A binder approaching this site on the DUF3601 domain-containing protein from a Gammaproteobacteria bacterium faced a surface of mixed chemistry. Strands bearing tyrosines, a proline-containing loop and an acidic stretch of helix lay together, so covering the nonpolar groups also meant displacing water from polar ones. All structures described here were computed, and the effects on binding are estimates that have not been tested experimentally.

The target sequence was: MFNKRRNKPMTNRKLMSEYYKPDGGVAKIYQVVNNLDERDAYYSIVYKDKDGVRIGTEDFPYKSIHYVEDAAENWTLGIKQLLHS

The starting design, an 82-residue minibinder, was: STPMEAYKVIEKMYEKQKELGLFTKRNLKTNKLIFVNFFRERGLNEVAKIVDALFEDLINKRVTEESLRKLERIRELVKASQ

Predicted structure:
């Protein structure tokens, strides 16, 4: 199929918080909203190293912001490891 | 990571909290423990004490001239320790 879809985002994401490691690595928590309906939203974490290179992404459908903040915090503490770090 | 690298992360967190308010009270409490322990483990106990006080300022929404002076003092002490 060679029909190019319009480059309209189907989702928007809002940066909610950041969790840093002492070396400068960061876990960025986003709320991802489908079709501008916050009731159909989920949280995602984008992990970056100290140089800003994305080293992982994790989606949390049906999880509270508290669950997601626990995951980001555990990563900064070294308790949580990324699968493909 | 070196003490100067850790200072630079603290500086970045300070700037982002001042400008954007991206850190929750929970996040700031966790980072306080992480960075205080980081400096203590390296024998930089005066730095750790000021780091503790700076994060307490941020936890209590005090982004003031006094809090900035704490950040500057941390930099001075870390630099002198090199």
């Amino acid at each position: 199929m060679f029909n190019k879809r319009r480059n309209k985002p189907m989702t928007n994401r809002k940066l909610m918080s950041e969790y840093y490691k002492p070396d400068g690595g960061v876990a960025k928590i986003y709320q991802v909203v489908n079709n501008l309906d916050e009731r159909d939203a989920y949280y995602s974490i984008v992990y970056k190293d100290k140089d800003g290179v994305r080293i992982g992404t994790e989606d949390f459908p049906y999880k509270s912001i508290h669950y997601v903040e626990d995951a980001a915090e555990n990563w900064t503490l070294g308790i949580k490891q990324l699968l493909h770090s | 990571s070196t003490p100067m690298e850790a200072y630079k992360v603290i500086e970045k967190m300070y700037e982002k909290q001042k400008e954007l308010g991206l850190f929750t009270k929970r996040n700031l409490k966790t980072n306080k423990l992480i960075f205080v322990n980081f400096f203590r483990e390296r024998g930089l106990n005066e730095v750790a004490k000021i780091v503790d006080a700076l994060f307490e300022d941020l936890i209590n929404k005090r982004v003031t001239e006094e809090s900035l002076r704490k950040l500057e003092r941390i930099r001075e002490l870390v630099k002198a320790s090199q």

At the outset, the binder's first helix and the loop after it gathered around target Glu18 and Tyr20, while its second helix reached target Tyr19, Pro22, Asp70, Glu73 and Leu77. Every mutation was made in the binder, each time starting from the best design so far.

In the Val9→Phe, Lys12→Ile, Phe23→Tyr mutant, the predicted interaction with the target was weakened. The original residues, two in the first helix and one in the loop, had all rested against target Tyr20. Reshaping that enclosure may have spoiled its fit, but the mutant could not be placed reliably, leaving its contacts unknown.

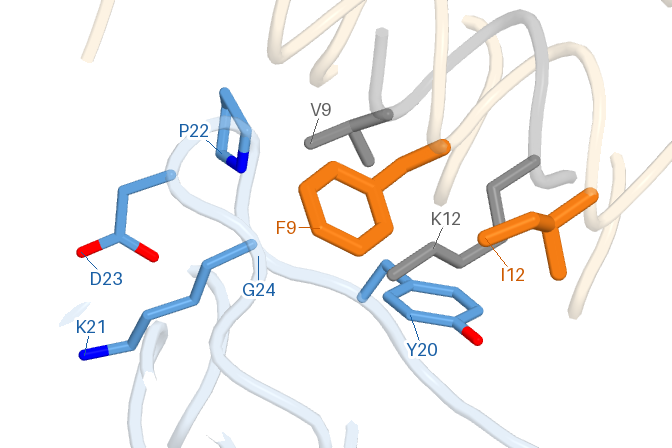
Val9→Phe and Lys12→Ile near target Tyr20 to Gly24, with old side chains in gray, new ones in orange and target residues in blue. Throughout, dashed lines are the polar contacts of just the one model drawn; the text counts only contacts that most of the models share.

Next to the starting design, the Lys16→Leu, Arg26→Gln mutant was predicted to bind worse. Binder Lys16, in the first helix, had formed a salt bridge with target Glu18, and binder Arg26, in the second, had paired with target Asp70 and Glu73. Neutral replacements could not supply those charges, a plausible cost, although no dependable complex emerged.

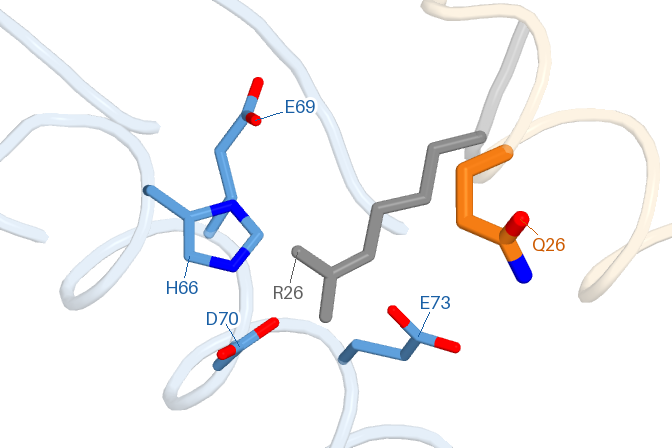
Arg26→Gln beside target Glu69, Asp70 and Glu73.

Once Met13→Phe, Thr24→Ser and Phe35→Tyr were introduced, the binder was expected to hold far more loosely. Its Met13 had lain against target Tyr20 and its Phe35 against target Pro22, while its loop residue Thr24 only grazed the surface. Larger side chains may have crowded the interface, but the new geometry was uncertain.

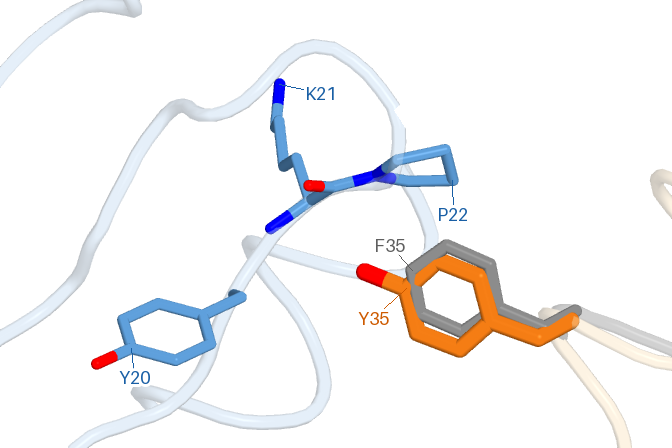
Phe35→Tyr beside target Tyr20, Lys21 and Pro22.

In the Arg26→Lys mutant, the modelled interaction was essentially preserved. Lysine kept the salt bridges to target Asp70 and Glu73, suggesting that positive charge mattered more here than the group carrying it. The starting design was retained.

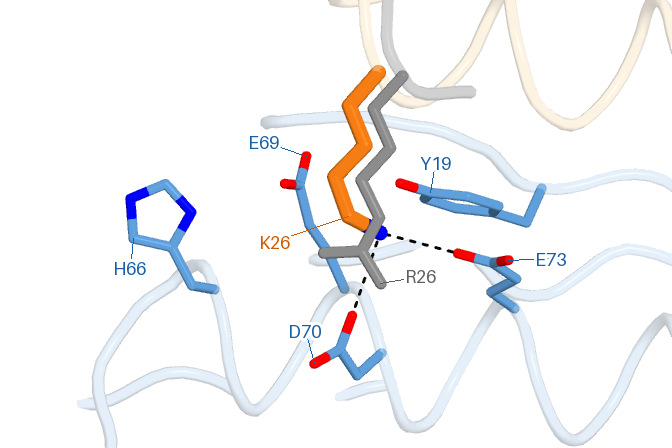
Arg26→Lys among target Tyr19, Asp70 and Glu73.

Compared with that design, the Asn31→Glu mutant was predicted to bind far better. From the second helix, asparagine had scarcely reached target Tyr20. Glutamate, longer by a methylene group, lay against target Tyr19 and Tyr20 and formed a hydrogen bond with the latter's backbone. The extra reach probably accounted for the gain, and this mutant became the best design so far.

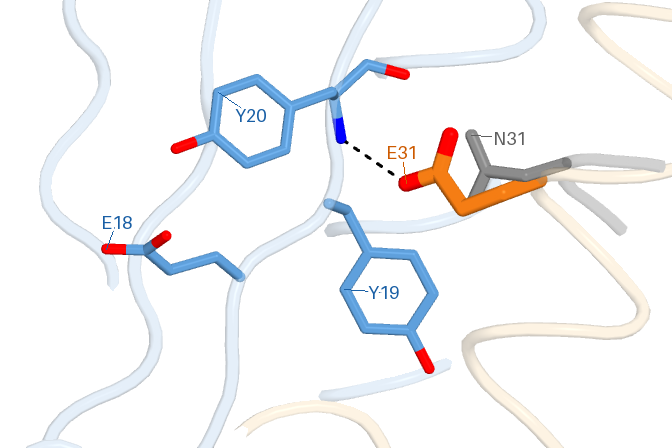
Asn31→Glu beside target Glu18, Tyr19 and Tyr20.

With Glu5→Asn, Ala6→Met and Phe35→Tyr added, computed binding became far looser. Binder Ala6 and Phe35 had met target Pro22 from different helices, with binder Glu5 at the fringe. Extra bulk around the rigid proline ring may have been hard to accommodate, though the mutant found no convincing placement.

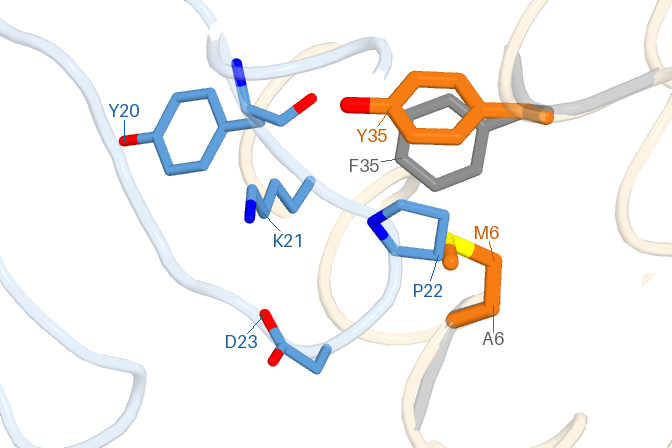
Phe35→Tyr and Ala6→Met near target Pro22, with the mutant superimposed on the earlier design's pose.

In the Val9→Phe, Phe23→Tyr, Phe35→Tyr mutant, the predicted interaction was greatly weakened. Nonpolar side chains facing target Tyr20 and Pro22 had acquired bulk or hydroxyl groups, which are costly to bury without partners, and the binding geometry was again unresolved. Phe35→Tyr had now accompanied three large losses, but never on its own.

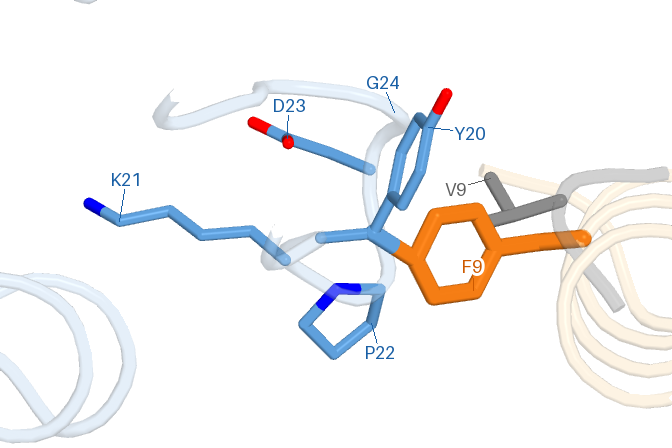
Val9→Phe near target Tyr20 to Gly24.

Next to the best design so far, the Ile34→Val, Asn37→Arg mutant was predicted to bind better. In the second helix, valine kept isoleucine's contacts with target Pro22, Thr76 and Leu77. Asparagine had lacked a lasting partner, whereas the long arginine hydrogen-bonded to the backbone of target Leu77. That bond may have helped, although the mutations were not separated, and both were carried forward.

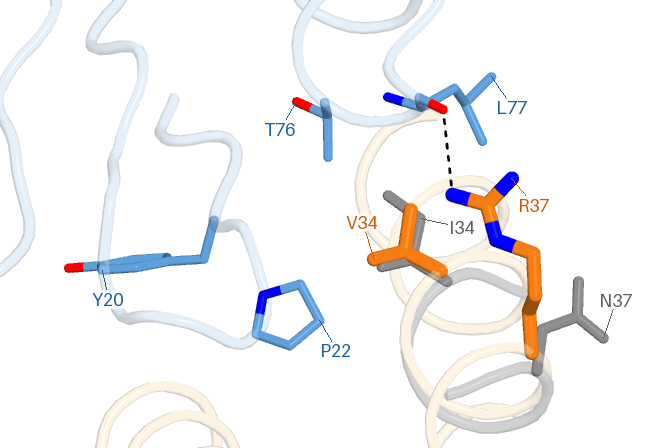
Ile34→Val and Asn37→Arg near target Pro22, Thr76 and Leu77.

Once Lys16→Ser, Glu31→Gln and Leu33→Arg were introduced, the binder was expected to hold much more loosely. Serine gave up the salt bridge to target Glu18, and glutamine kept the backbone hydrogen bond to target Tyr20 but lost the packing against the tyrosines. Arginine, in the second helix, merely brushed target Glu73 and apparently offered little in return.

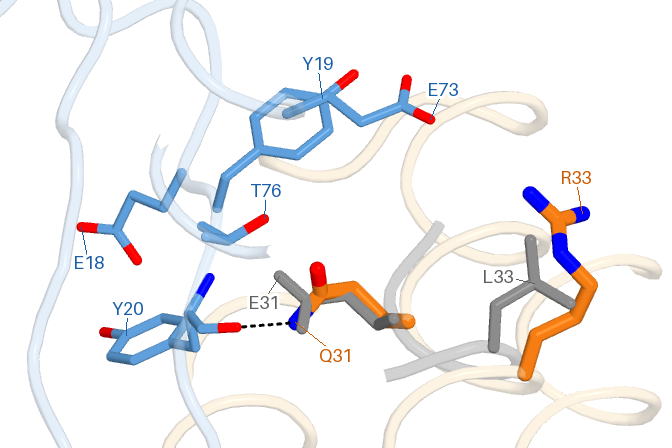
Glu31→Gln and Leu33→Arg near target Tyr19, Tyr20 and Glu73.

In the mutant carrying Lys16→Ser alone, the modelled interaction was greatly weakened. The salt bridge to target Glu18 disappeared, as did the packing of binder Leu22 against that residue. In these surroundings, serine seemed too short to engage the target.

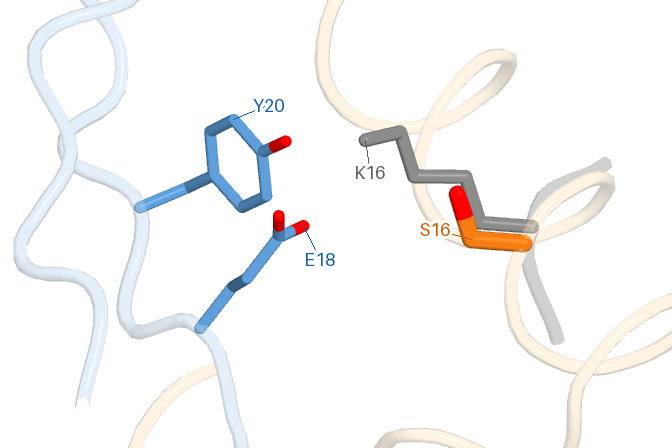
Lys16→Ser beside target Glu18 and Tyr20.

Against the best design so far, the Phe23→Tyr mutant was predicted to bind worse. Phenylalanine had touched both Glu18 and Tyr20 of the target. Tyrosine gained a hydrogen bond to the former but left the latter, suggesting that the polar bond did not repay the lost packing.

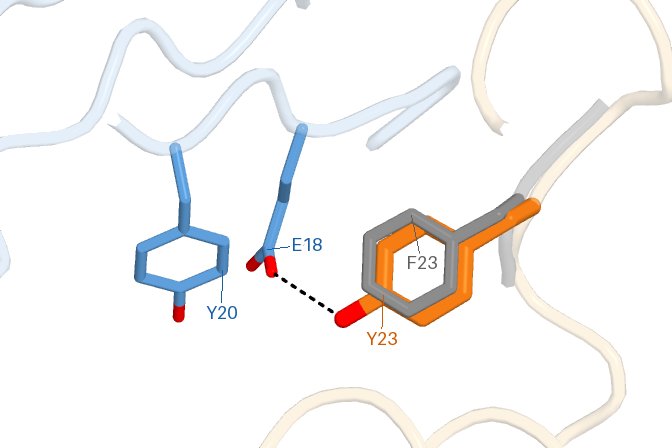
Phe23→Tyr beside target Glu18 and Tyr20.

With Thr2→Ser, Thr30→Val and Glu31→Gln in place, computed binding was far looser. Binder position 2 had no persistent contact in either form, and glutamine reproduced glutamate's contacts. Valine, in the second helix, still lay against target Tyr19 and Glu73 but lacked the hydroxyl with which threonine had bonded to that acid. This was the most visible loss, though not an isolated cause.

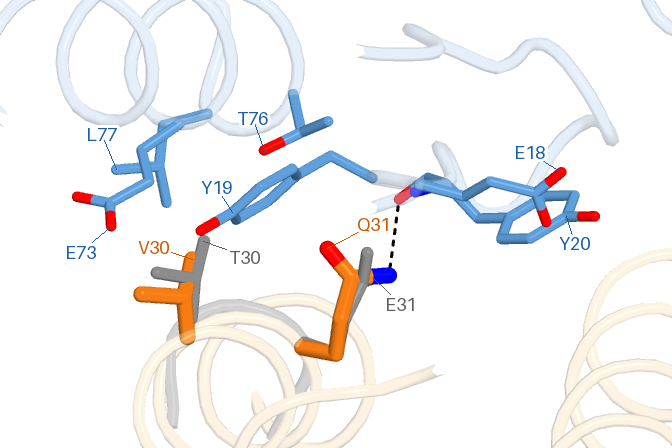
Glu31→Gln and Thr30→Val near target Tyr19, Tyr20 and Glu73.

In the Phe23→Asp, Phe38→Val mutant, the predicted interaction was much weaker. Aspartate abandoned the packing against target Glu18 and Tyr20, and its charge was probably unwelcome near the glutamate. Binder Val38 still touched target Pro22, but binder Val34 parted from target Thr76 and Leu77, so the disturbance extended beyond the loop.

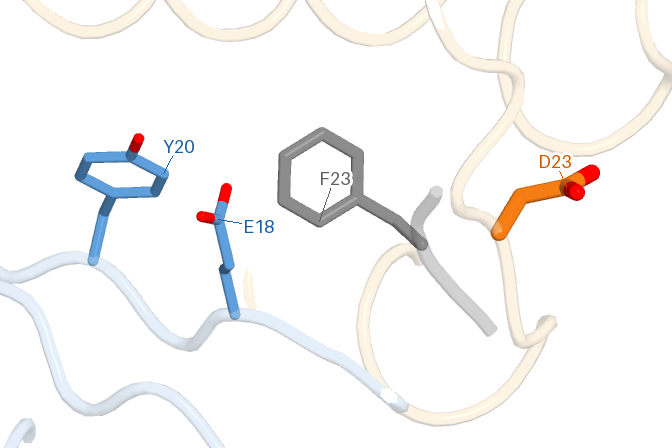
Phe23→Asp beside target Glu18 and Tyr20.

Next to the best design so far, the Lys16→Ser, Phe23→Ile, Arg40→Lys mutant was predicted to bind better. The binder shifted, moving its Val9 from target Tyr20 to target Pro22, Asp23 and Gly24. Serine now hydrogen-bonded to target Glu18 and, like isoleucine, lay against target Tyr20, while binder position 40 remained unengaged. A smaller neighbor at position 23 may have let serine reach partners it had missed as a lone mutation. All three mutations were kept.

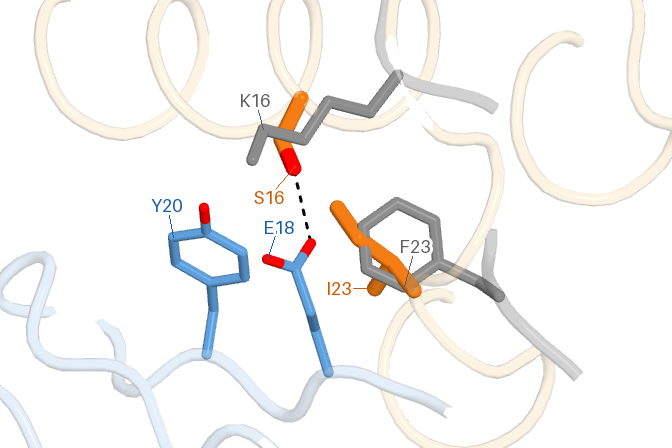
Lys16→Ser and Phe23→Ile beside target Glu18 and Tyr20.

Once Ser16→Pro was introduced, the binder was expected to hold far more loosely. Proline had no hydroxyl to offer target Glu18 and, lacking an amide hydrogen, may also have distorted the first helix. No trustworthy arrangement of the complex was obtained.

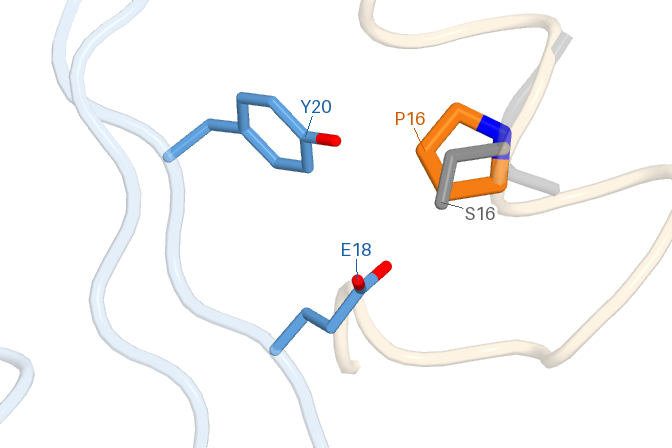
Ser16→Pro near target Glu18 and Tyr20, with the mutant superimposed on the earlier design's pose.

In the Val9→Ala, Met13→Leu, Leu22→Gln mutant, the modelled interaction was greatly weakened. Binder Leu22 had covered target Leu15, Met16 and Ser17 and paired its backbone with that of target Glu18; glutamine sustained none of this. The binder moved, so that its Ala9 and Leu13 touched target Tyr20 while its Ser16 and Ile23 no longer did. Loss of the loop's nonpolar anchor plausibly contributed.

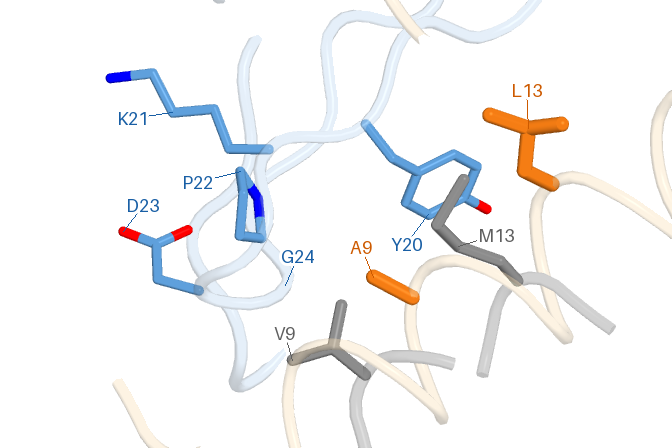
Val9→Ala and Met13→Leu near target Tyr20 to Gly24.

Compared with the best design so far, the Val9→Gly, Leu22→Met, Glu31→Gln mutant was predicted to bind about equally well. Methionine preserved leucine's packing and backbone pairing. Glycine only skimmed target Pro22 to Gly24, but glutamine restored the bond to the target Tyr20 backbone, which binder Glu31 no longer made in the shifted complex. Gains and losses may have cancelled, and the mutations were not retained.

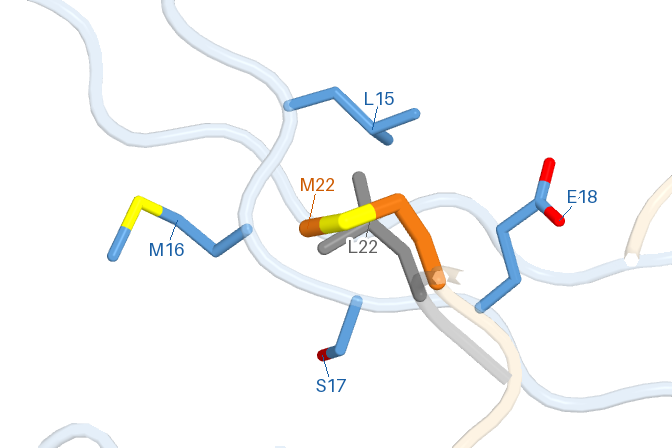
Leu22→Met along target Leu15 to Glu18.

With Val9→Leu, Thr24→Arg and Arg26→Met in place, computed binding became far looser. Leucine kept only target Gly24 among valine's partners, and binder Arg24 exchanged a hydrogen bond to target Tyr19 for a salt bridge to target Glu69. Methionine forfeited the salt bridges to target Asp70 and Glu73, along with nearby hydrogen bonds and packing. A charge in the loop apparently could not replace that network.

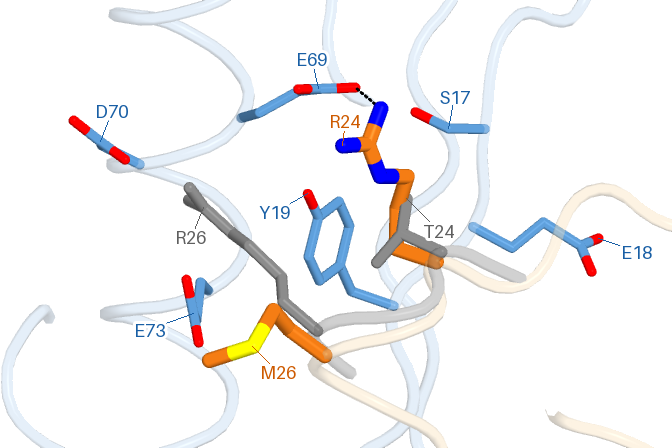
Thr24→Arg and Arg26→Met near target Tyr19, Glu69, Asp70 and Glu73.

In the Ser16→Pro, Leu22→Met, Ile23→Val mutant, the predicted interaction was much weaker. The binder slid, its Pro16 and Val23 held no stable contacts, and its Met22 touched only target Met16. Because proline had been damaging alone and methionine tolerated in another combination, proline was the likeliest cause, though the shorter valine may have contributed.

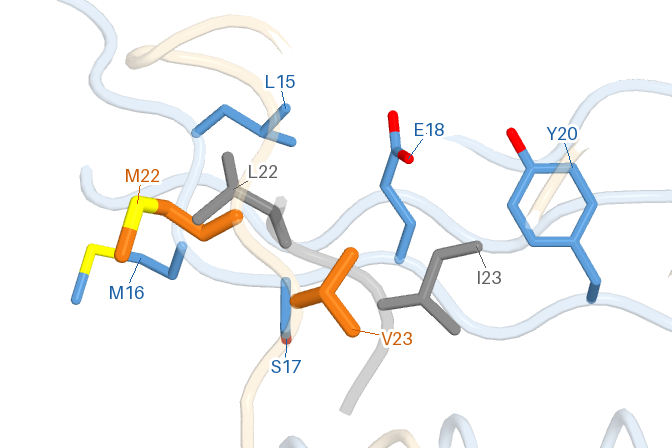
Leu22→Met and Ile23→Val near target Leu15 to Glu18 and Tyr20.

The best design overall combined Lys16→Ser, Phe23→Ile, Asn31→Glu, Ile34→Val, Asn37→Arg and Arg40→Lys. Its interface was modelled with confidence, and it was predicted to bind far better than the starting design.

Its sequence was: STPMEAYKVIEKMYESQKELGLITKRNLKTEKLVFVRFFKERGLNEVAKIVDALFEDLINKRVTEESLRKLERIRELVKASQ

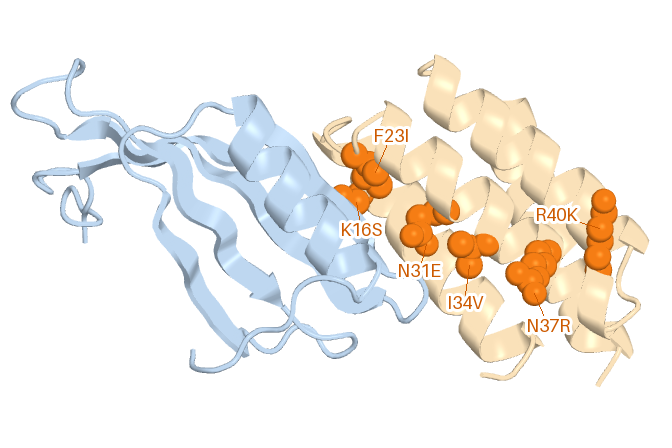
The whole final complex, with the target in pale blue, the binder in pale orange and side chains that differ from the start as orange spheres.

The predictions favored a binder that covered the target's strands and loop with well-fitted, largely nonpolar side chains. Binder Met13 and Ile23, joined by Lys12 and Ser16, surrounded target Tyr20; binder Val9, Val34 and Phe35 met target Pro22; and leucine, or in one combination methionine, at binder position 22 covered target Leu15 to Ser17. The loop's backbone paired with that of target Glu18, whose side chain was served by binder position 16, as lysine in the original arrangement or serine in the shifted one with Ile23. At binder position 31, glutamate's reach was preferred to asparagine's, although its partner eventually became target Pro22.

Opposite the target's acidic helix, the predictions favored arginine or lysine at binder position 26 and, less certainly, a hydroxyl at position 30 and arginine at 37. They disfavored proline at binder position 16 and tyrosine at 23. On the weaker evidence of combined mutations, they also argued against aspartate at 23, glutamine at 22, a neutral residue at 26, and added bulk at binder positions 6, 9 and 35, around the target's Tyr20 and Pro22.